Engineer: The target is a VOC family protein from Actinomycetes, or possibly one domain of it.

Its sequence: MMTVSVRYIVDDARVAAAFYRDHLGFRVRMEAGAGFAMLDRDDLRLLLNAPGAGGAGQGDGRRPPEPGGWNRIQLEVDDVAAARARLAEAGVELRSPVLHGNAGSQVLVADPSGNLVELFERATT

The starting nanobody: QVQLVESGGGLVQPGGRLRLSCAASGFTSAPVIMQWYRQSPGTERELVAAILLSEGITDYGDSVKGRFTISRDNAKTTVYLEMNSLKPEDTATYYCSAYAGFRDYWGRGTQVTVSS

This is the structural model for those sequences.
Amino acid sequence: MMTVSVRYIVDDARVAAAFYRDHLGFRVRMEAGAGFAMLDRDDLRLLLNAPGAGGAGQGDGRRPPEPGGWNRIQLEVDDVAAARARLAEAGVELRSPVLHGNAGSQVLVADPSGNLVELFERATT
Amino acid sequence: QVQLVESGGGLVQPGGRLRLSCAASGFTSAPVIMQWYRQSPGTERELVAAILLSEGITDYGDSVKGRFTISRDNAKTTVYLEMNSLKPEDTATYYCSAYAGFRDYWGRGTQVTVSS
């Protein structure tokens, strides 16, 4: 069985790796300067890739790739309101209030390059 | 059985060179990253070199940059460490490690001694 990875384009892979490690519970598996880092958390492998770094940093071969957009990884947390408060105190950019739905509650935050991360707390049964 | 088997260690004079090998076998999930670490008695284990097997991206510890080179074979089951311009400070047990299936695996180590 092959593992799936998610690739995020970031401005600086070392800065981004520190953000995911320090605030979102990721473990750094490898760093290669500002150009690349590989992290994991649970069963999620996250690749952090600067524009211009390696083959993946070439985009479509004509335009460099960019961070941003609305697609995001979802990280389950035990208490999304507490996580939001902790991240706000740490200076992390928050992109939503706690939003409530039938399946649970969510918060959007931004990494240093403007990519979104969703924190999600499942509703109790 | 997952195995990482280091070889190529030994005694060498300052300024000399050695080539370490690490053969990976028995993995259910193929290794993604392979690395060399080293440790001298009374010190913490330190990263020497790392390679992302799929893309060939490498990283090195500051103390070995320009002197050591990590590489891999075509089958991506063996990694090498070419060690040039060896110094007494490079004396250590060198460990191979692999990241596969969200787990770290370690070899038993091979001794490198740089001495007159």

Where does the nanobody sit?

Analyst: Mostly on strands, where the target's M30, F36 and M38 form a hydrophobic patch among charged residues, including R7, R27, R29, D40 and R45. Numbering runs sequentially along each chain, without an antibody scheme. All structures and binding outcomes here are computational predictions, and none has been measured.

Engineer: The first trial is Y99→W, in the binder's CDR3. What happens?

Analyst: Y99 lies against the target's R29, M38 and D40, and hydrogen-bonds to D40. The mutation is predicted to diminish binding. Tryptophan keeps those neighbours and reaches R45, but the hydrogen bond goes, as does the contact between the binder's D59 and the target's A32. The larger ring may fit awkwardly.

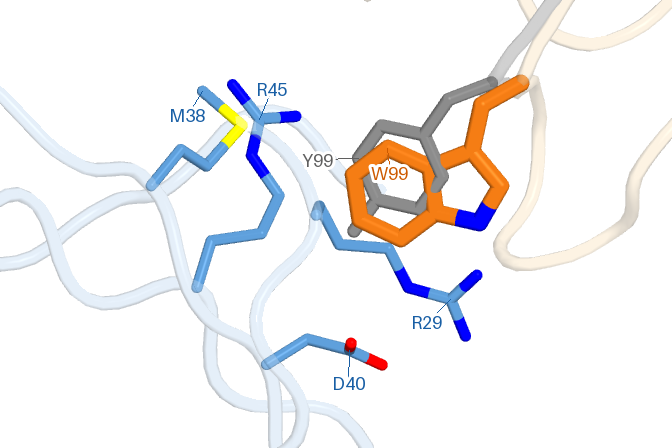
Y99→W beside the target's R29, M38, D40 and R45, with the old side chain gray, the new one orange and target residues blue. Each close-up shows one of several predicted models, with close polar atoms joined by dashes; some don't hold up in repeat predictions, and the text doesn't count them.

Engineer: What about F102→L, in the same loop?

Analyst: F102 rests on the target's T3, D40, D43, L44 and R45. With leucine, the design is predicted to bind worse. Contact with L44 and R45 disappears, along with the salt bridge from the binder's E55 to the target's R7. Leucine probably cannot cover as much surface as the flat ring.

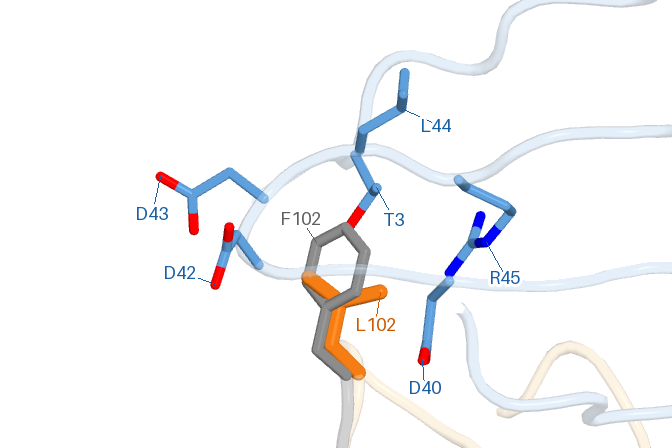
F102→L with the target's T3, D40, D42, D43, L44 and R45.

Engineer: And L52→F, in CDR2?

Analyst: L52 touches the target's M30 and F36. Phenylalanine is predicted to boost binding, so this becomes the working design. It keeps both contacts and adds M38. Aromatic rings pair well with methionines and other rings, and this one likely fills the patch more completely.

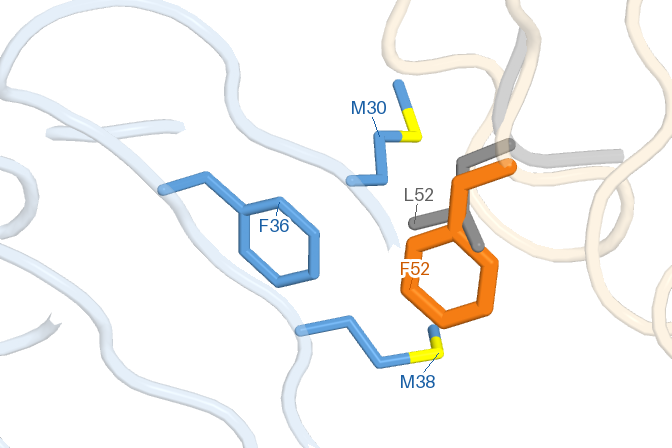
L52→F with the target's M30, F36 and M38.

Engineer: How does I33→V + I57→W fare?

Analyst: I33, in CDR1, meets the target's R29, M30 and M38, while I57, in CDR2, leans on F36. The pair is predicted to be severely damaging, and no reliable pose emerges. Tryptophan might crowd F36, but this trial cannot separate the two mutations.

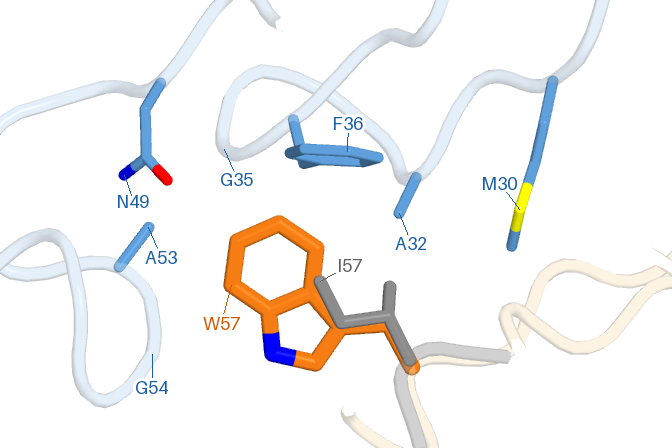
I57→W among target residues including M30, A32, F36 and N49.

Engineer: Suppose the mutation is I33→W alone?

Analyst: That replaces the isoleucine lying against the target's R29, M30 and M38. The variant is far inferior by the score and has no trustworthy placement. The likely trouble is size, with too little room for a double ring in the middle of the interface.

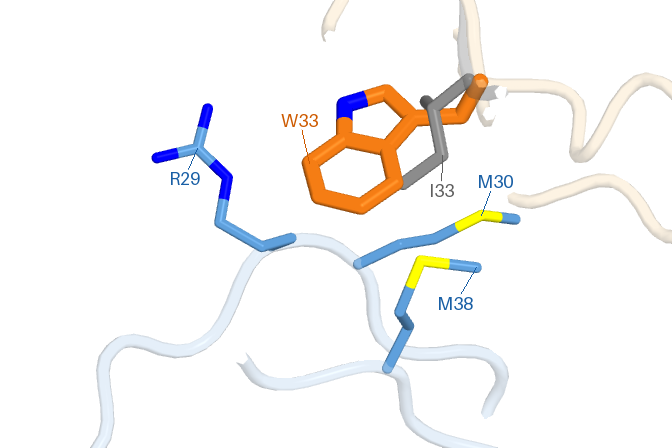
I33→W laid onto the earlier design's pose, with the target's R29, M30 and M38.

Engineer: What does A50→M + I57→E do?

Analyst: Both are in CDR2, where A50 touches the target's M30 and I57 its F36. Together they are predicted to diminish binding sharply, leaving the pose uncertain. Methionine may be too long, or glutamate's charge may suit an aromatic neighbour poorly. Either or both could be responsible.

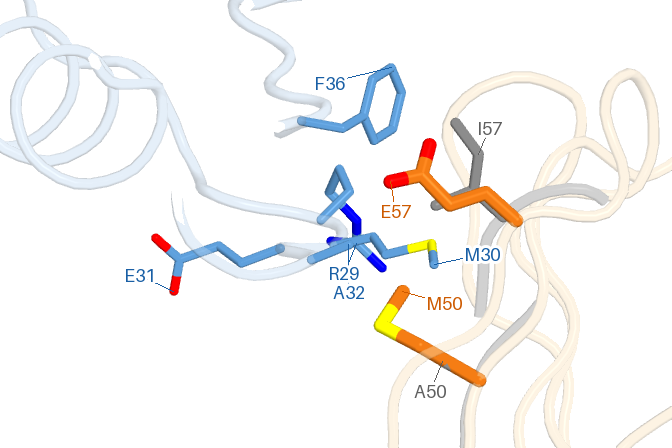
A50→M + I57→E laid onto the earlier design's pose, near the target's R29, M30, E31, A32 and F36.

Engineer: Take S29→R + F52→L.

Analyst: The binder's S29, in CDR1, only grazes the target's M1, whereas F52 spans M30, F36 and M38. This variant is predicted to bind much worse. The new arginine merely brushes M1 and T3, and leucine gives up M38. Undoing L52→F probably explains some of the drop, though the arginine may add to it.

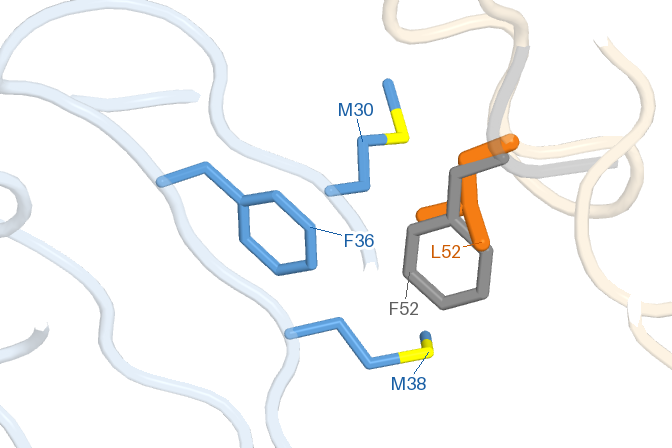
F52→L with the target's M30, F36 and M38.

Engineer: And A50→S + Y99→L?

Analyst: A50 sits on the target's M30, and Y99 contacts R29, M38 and D40, with its hydrogen bond to D40. The combination is predicted to be advantageous and becomes the working design. S50 stays on M30, L99 touches only R29, and the backbone of the binder's G101 gains a hydrogen bond to the target's R45. A smaller residue at 99 may let CDR3 settle differently, but neither mutation can take the credit alone. The bond to D40 appears dispensable in this combination.

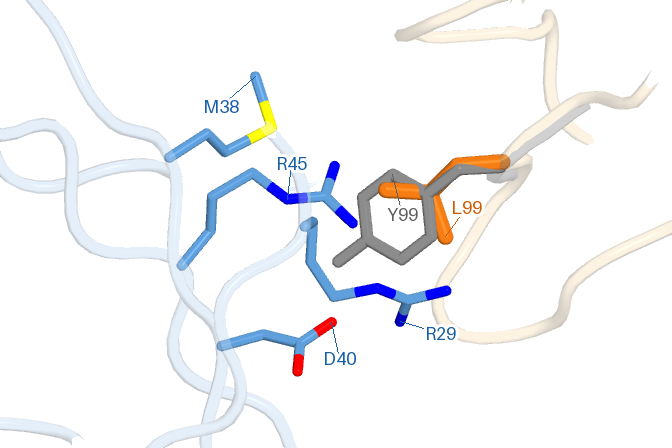
Y99→L with the target's R29, M38, D40 and R45.

Engineer: What comes of F102→R?

Analyst: The ring in question covers the target's T3, D40, D43, L44 and R45. Arginine is predicted to be strongly deleterious. It forms a salt bridge with D43, but the broad packing is lost, the pose shifts, and the binder's D104 loses its salt bridge to the target's R27. An ion pair seems a poor substitute for the ring's coverage.

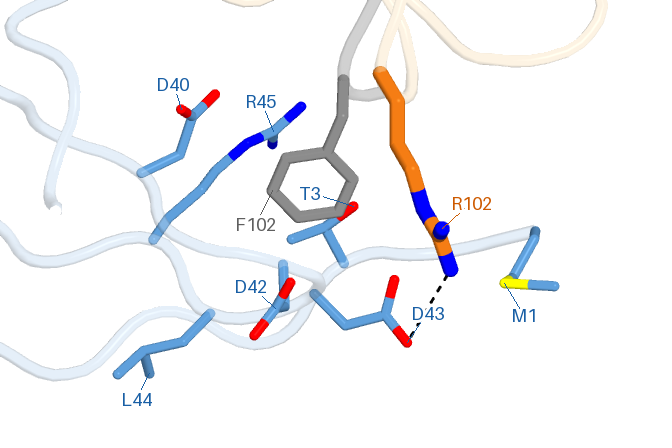
F102→R with target residues including T3, D40, D43, L44 and R45.

Engineer: How about I33→V by itself?

Analyst: I33 still contacts the target's R29, M30 and M38. Shortening it is predicted to be neutral, so the working design keeps isoleucine. Valine holds M30 and M38 but releases R29. The binder's V32 loses M38, while the F102 backbone gains a hydrogen bond to the target's R29, perhaps in compensation. This points toward I57→W as the problem in the earlier pair, although the surrounding design has changed since.

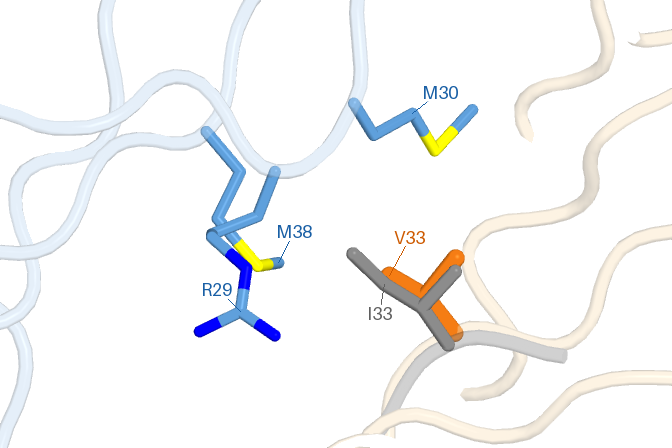
I33→V with the target's R29, M30 and M38.

Engineer: What is the outcome of E55→R, in CDR2?

Analyst: E55 makes a salt bridge with the target's R7. Reversing its charge is predicted to diminish binding greatly, and no dependable pose is found. Two positive side chains would face each other, plausibly turning attraction into repulsion.

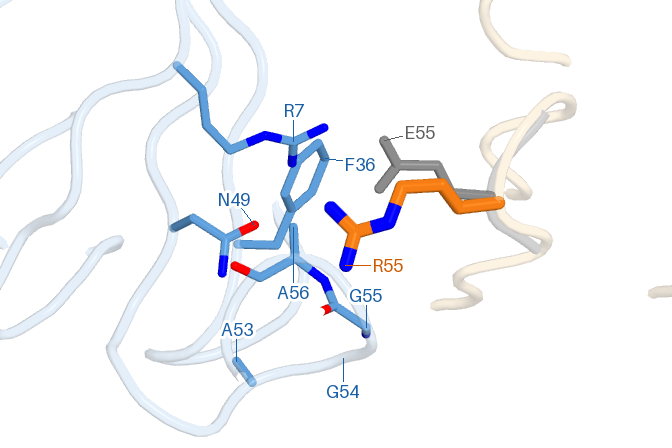
E55→R laid onto the earlier design's pose, with target residues including R7, F36 and N49.

Engineer: And Q35→F?

Analyst: Q35, at the end of CDR1, makes only faint contact with the target's R29. The variant is predicted to bind far worse, with no convincing placement. So faint a contact does not explain that. The ring might clash with the target or disturb the nanobody's own packing.

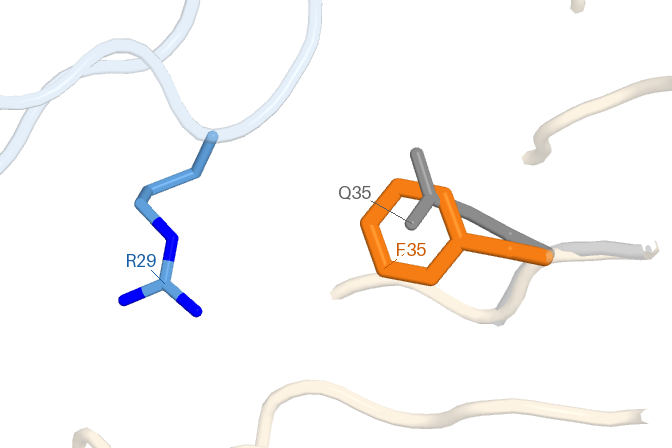
Q35→F laid onto the earlier design's pose, beside the target's R29.

Engineer: What does L99→Q give?

Analyst: L99 lies along the target's R29. Glutamine is predicted to be highly damaging, and the complex has no well-defined pose. It is similar to leucine in size but polar, so the position probably needs a hydrophobic surface against the arginine's carbon chain. Given the tryptophan result, that surface should not be too bulky either.

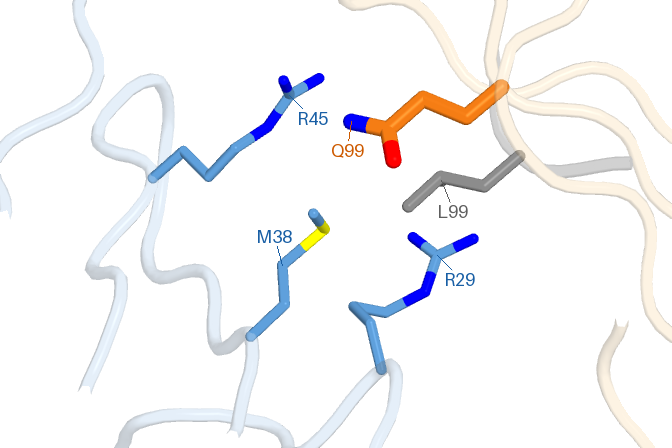
L99→Q with the target's R29, M38 and R45.

Engineer: Consider S29→A + S50→R.

Analyst: The binder's S29 scarcely reaches the target's M1, and S50 rests on M30. By the score the pair is far inferior, and its placement is unreliable. I suspect the arginine, which puts length and positive charge near the target's M30 and R29. That would fit the earlier result involving methionine at 50, but neither trial isolates the position.

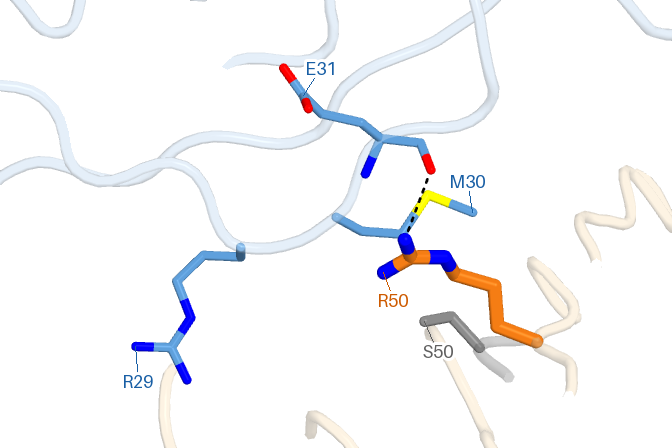
S50→R with the target's R29, M30 and E31.

Engineer: What about T28→L, in CDR1?

Analyst: T28 has no consistent contact with the target. Leucine is predicted to be tolerated without a gain, and the working design stands. It just skims the target's M1, and the salt bridge from the binder's D104 to the target's R27 is lost at no apparent cost. Position 28 is probably too peripheral to add useful packing.

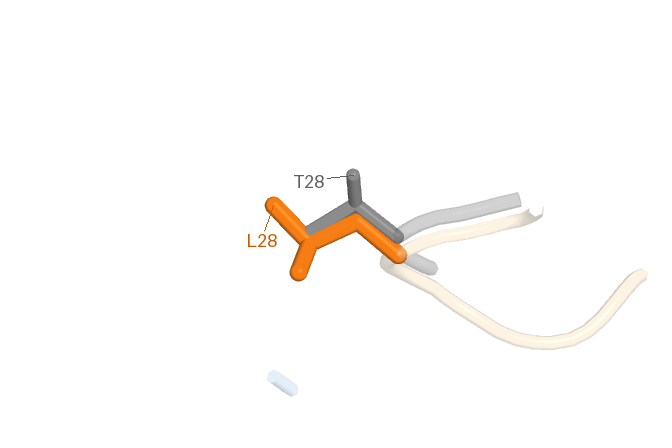
T28→L, with no target residue close enough to be drawn.

Engineer: How does D59→F turn out?

Analyst: D59, in CDR2, sits against the target's E31 and A32. The mutation is predicted to be very deleterious, with no credible pose. Removing an acid beside a glutamate might seem helpful, and the contacts do not explain the result. The ring may simply be too large for this polar edge.

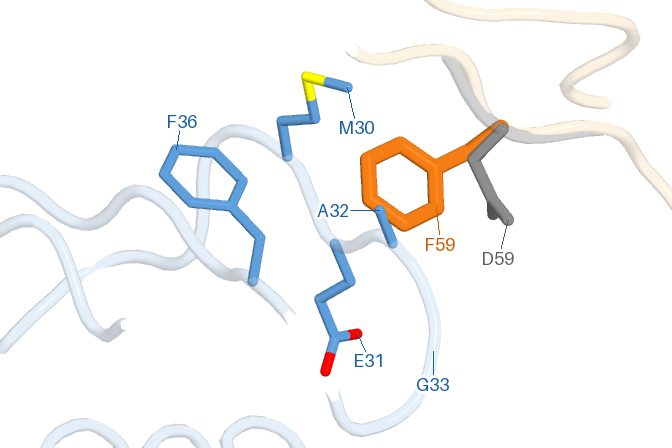
D59→F laid onto the earlier design's pose, with the target's M30, E31, A32, G33 and F36.

Engineer: And F52→V?

Analyst: F52 bridges the target's M30, F36 and M38. With valine the design is predicted to bind much worse, and its position on the target becomes uncertain. Valine is hydrophobic but probably too short to span the patch, consistent with leucine also trailing phenylalanine.

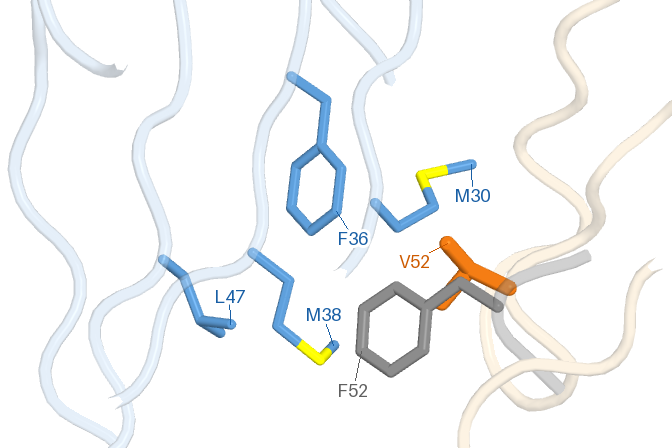
F52→V with the target's M30, F36, M38 and L47.

Engineer: What happens with T28→I?

Analyst: The threonine again has no lasting partner on the target. Predicted binding is essentially unchanged, so T28 stays. Isoleucine finds no regular contact either, which suggests that extra hydrophobicity has little to act on here.

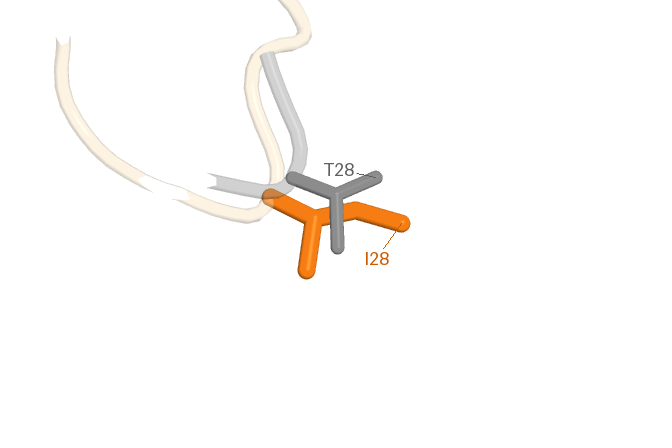
T28→I, with no target residue near enough to be drawn.

Engineer: Which design comes out best overall?

Analyst: The one carrying A50→S + L52→F + Y99→L. It is predicted to bind far better than the starting nanobody, and its interface is modelled with confidence.

Its sequence: QVQLVESGGGLVQPGGRLRLSCAASGFTSAPVIMQWYRQSPGTERELVASIFLSEGITDYGDSVKGRFTISRDNAKTTVYLEMNSLKPEDTATYYCSALAGFRDYWGRGTQVTVSS

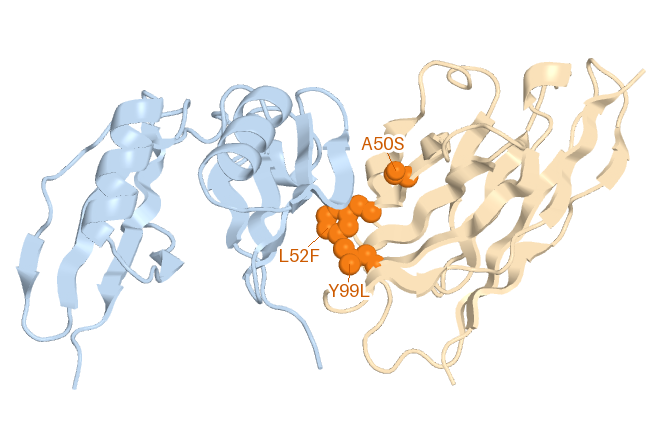
The whole final complex, with the target pale blue, the binder pale orange and the side chains that differ from the start as orange spheres.

Engineer: So what does this target want from a binder?

Analyst: The predictions favor close hydrophobic packing on the target's M30, F36 and M38. On the binder, that means an aromatic ring at 52 and a modest branched side chain at 33, either isoleucine or valine, supported by V32 and I57. A small residue seems to suit 50, though it only ever changes alongside another mutation.

In CDR3, they favor phenylalanine at 102, spread across the target's T3, D40, D43, L44 and R45. Leucine at 99, in combination with S50, lies against the target's R29, while the G101 backbone bonds to R45. Acidic binder residues meet the surrounding arginines, with E55 pairing with R7 and D104 with R27 and R29, although D104 itself is never varied.

The predictions argue against large rings at binder positions 33, 35 and 59, tryptophan or glutamine at 99, a smaller side chain at 52, leucine or arginine at 102, and a positive charge at 55. Long side chains at 50 and tryptophan or glutamate at 57 are suspect, on the evidence of paired mutations only. Added hydrophobicity at 28 brings no predicted benefit.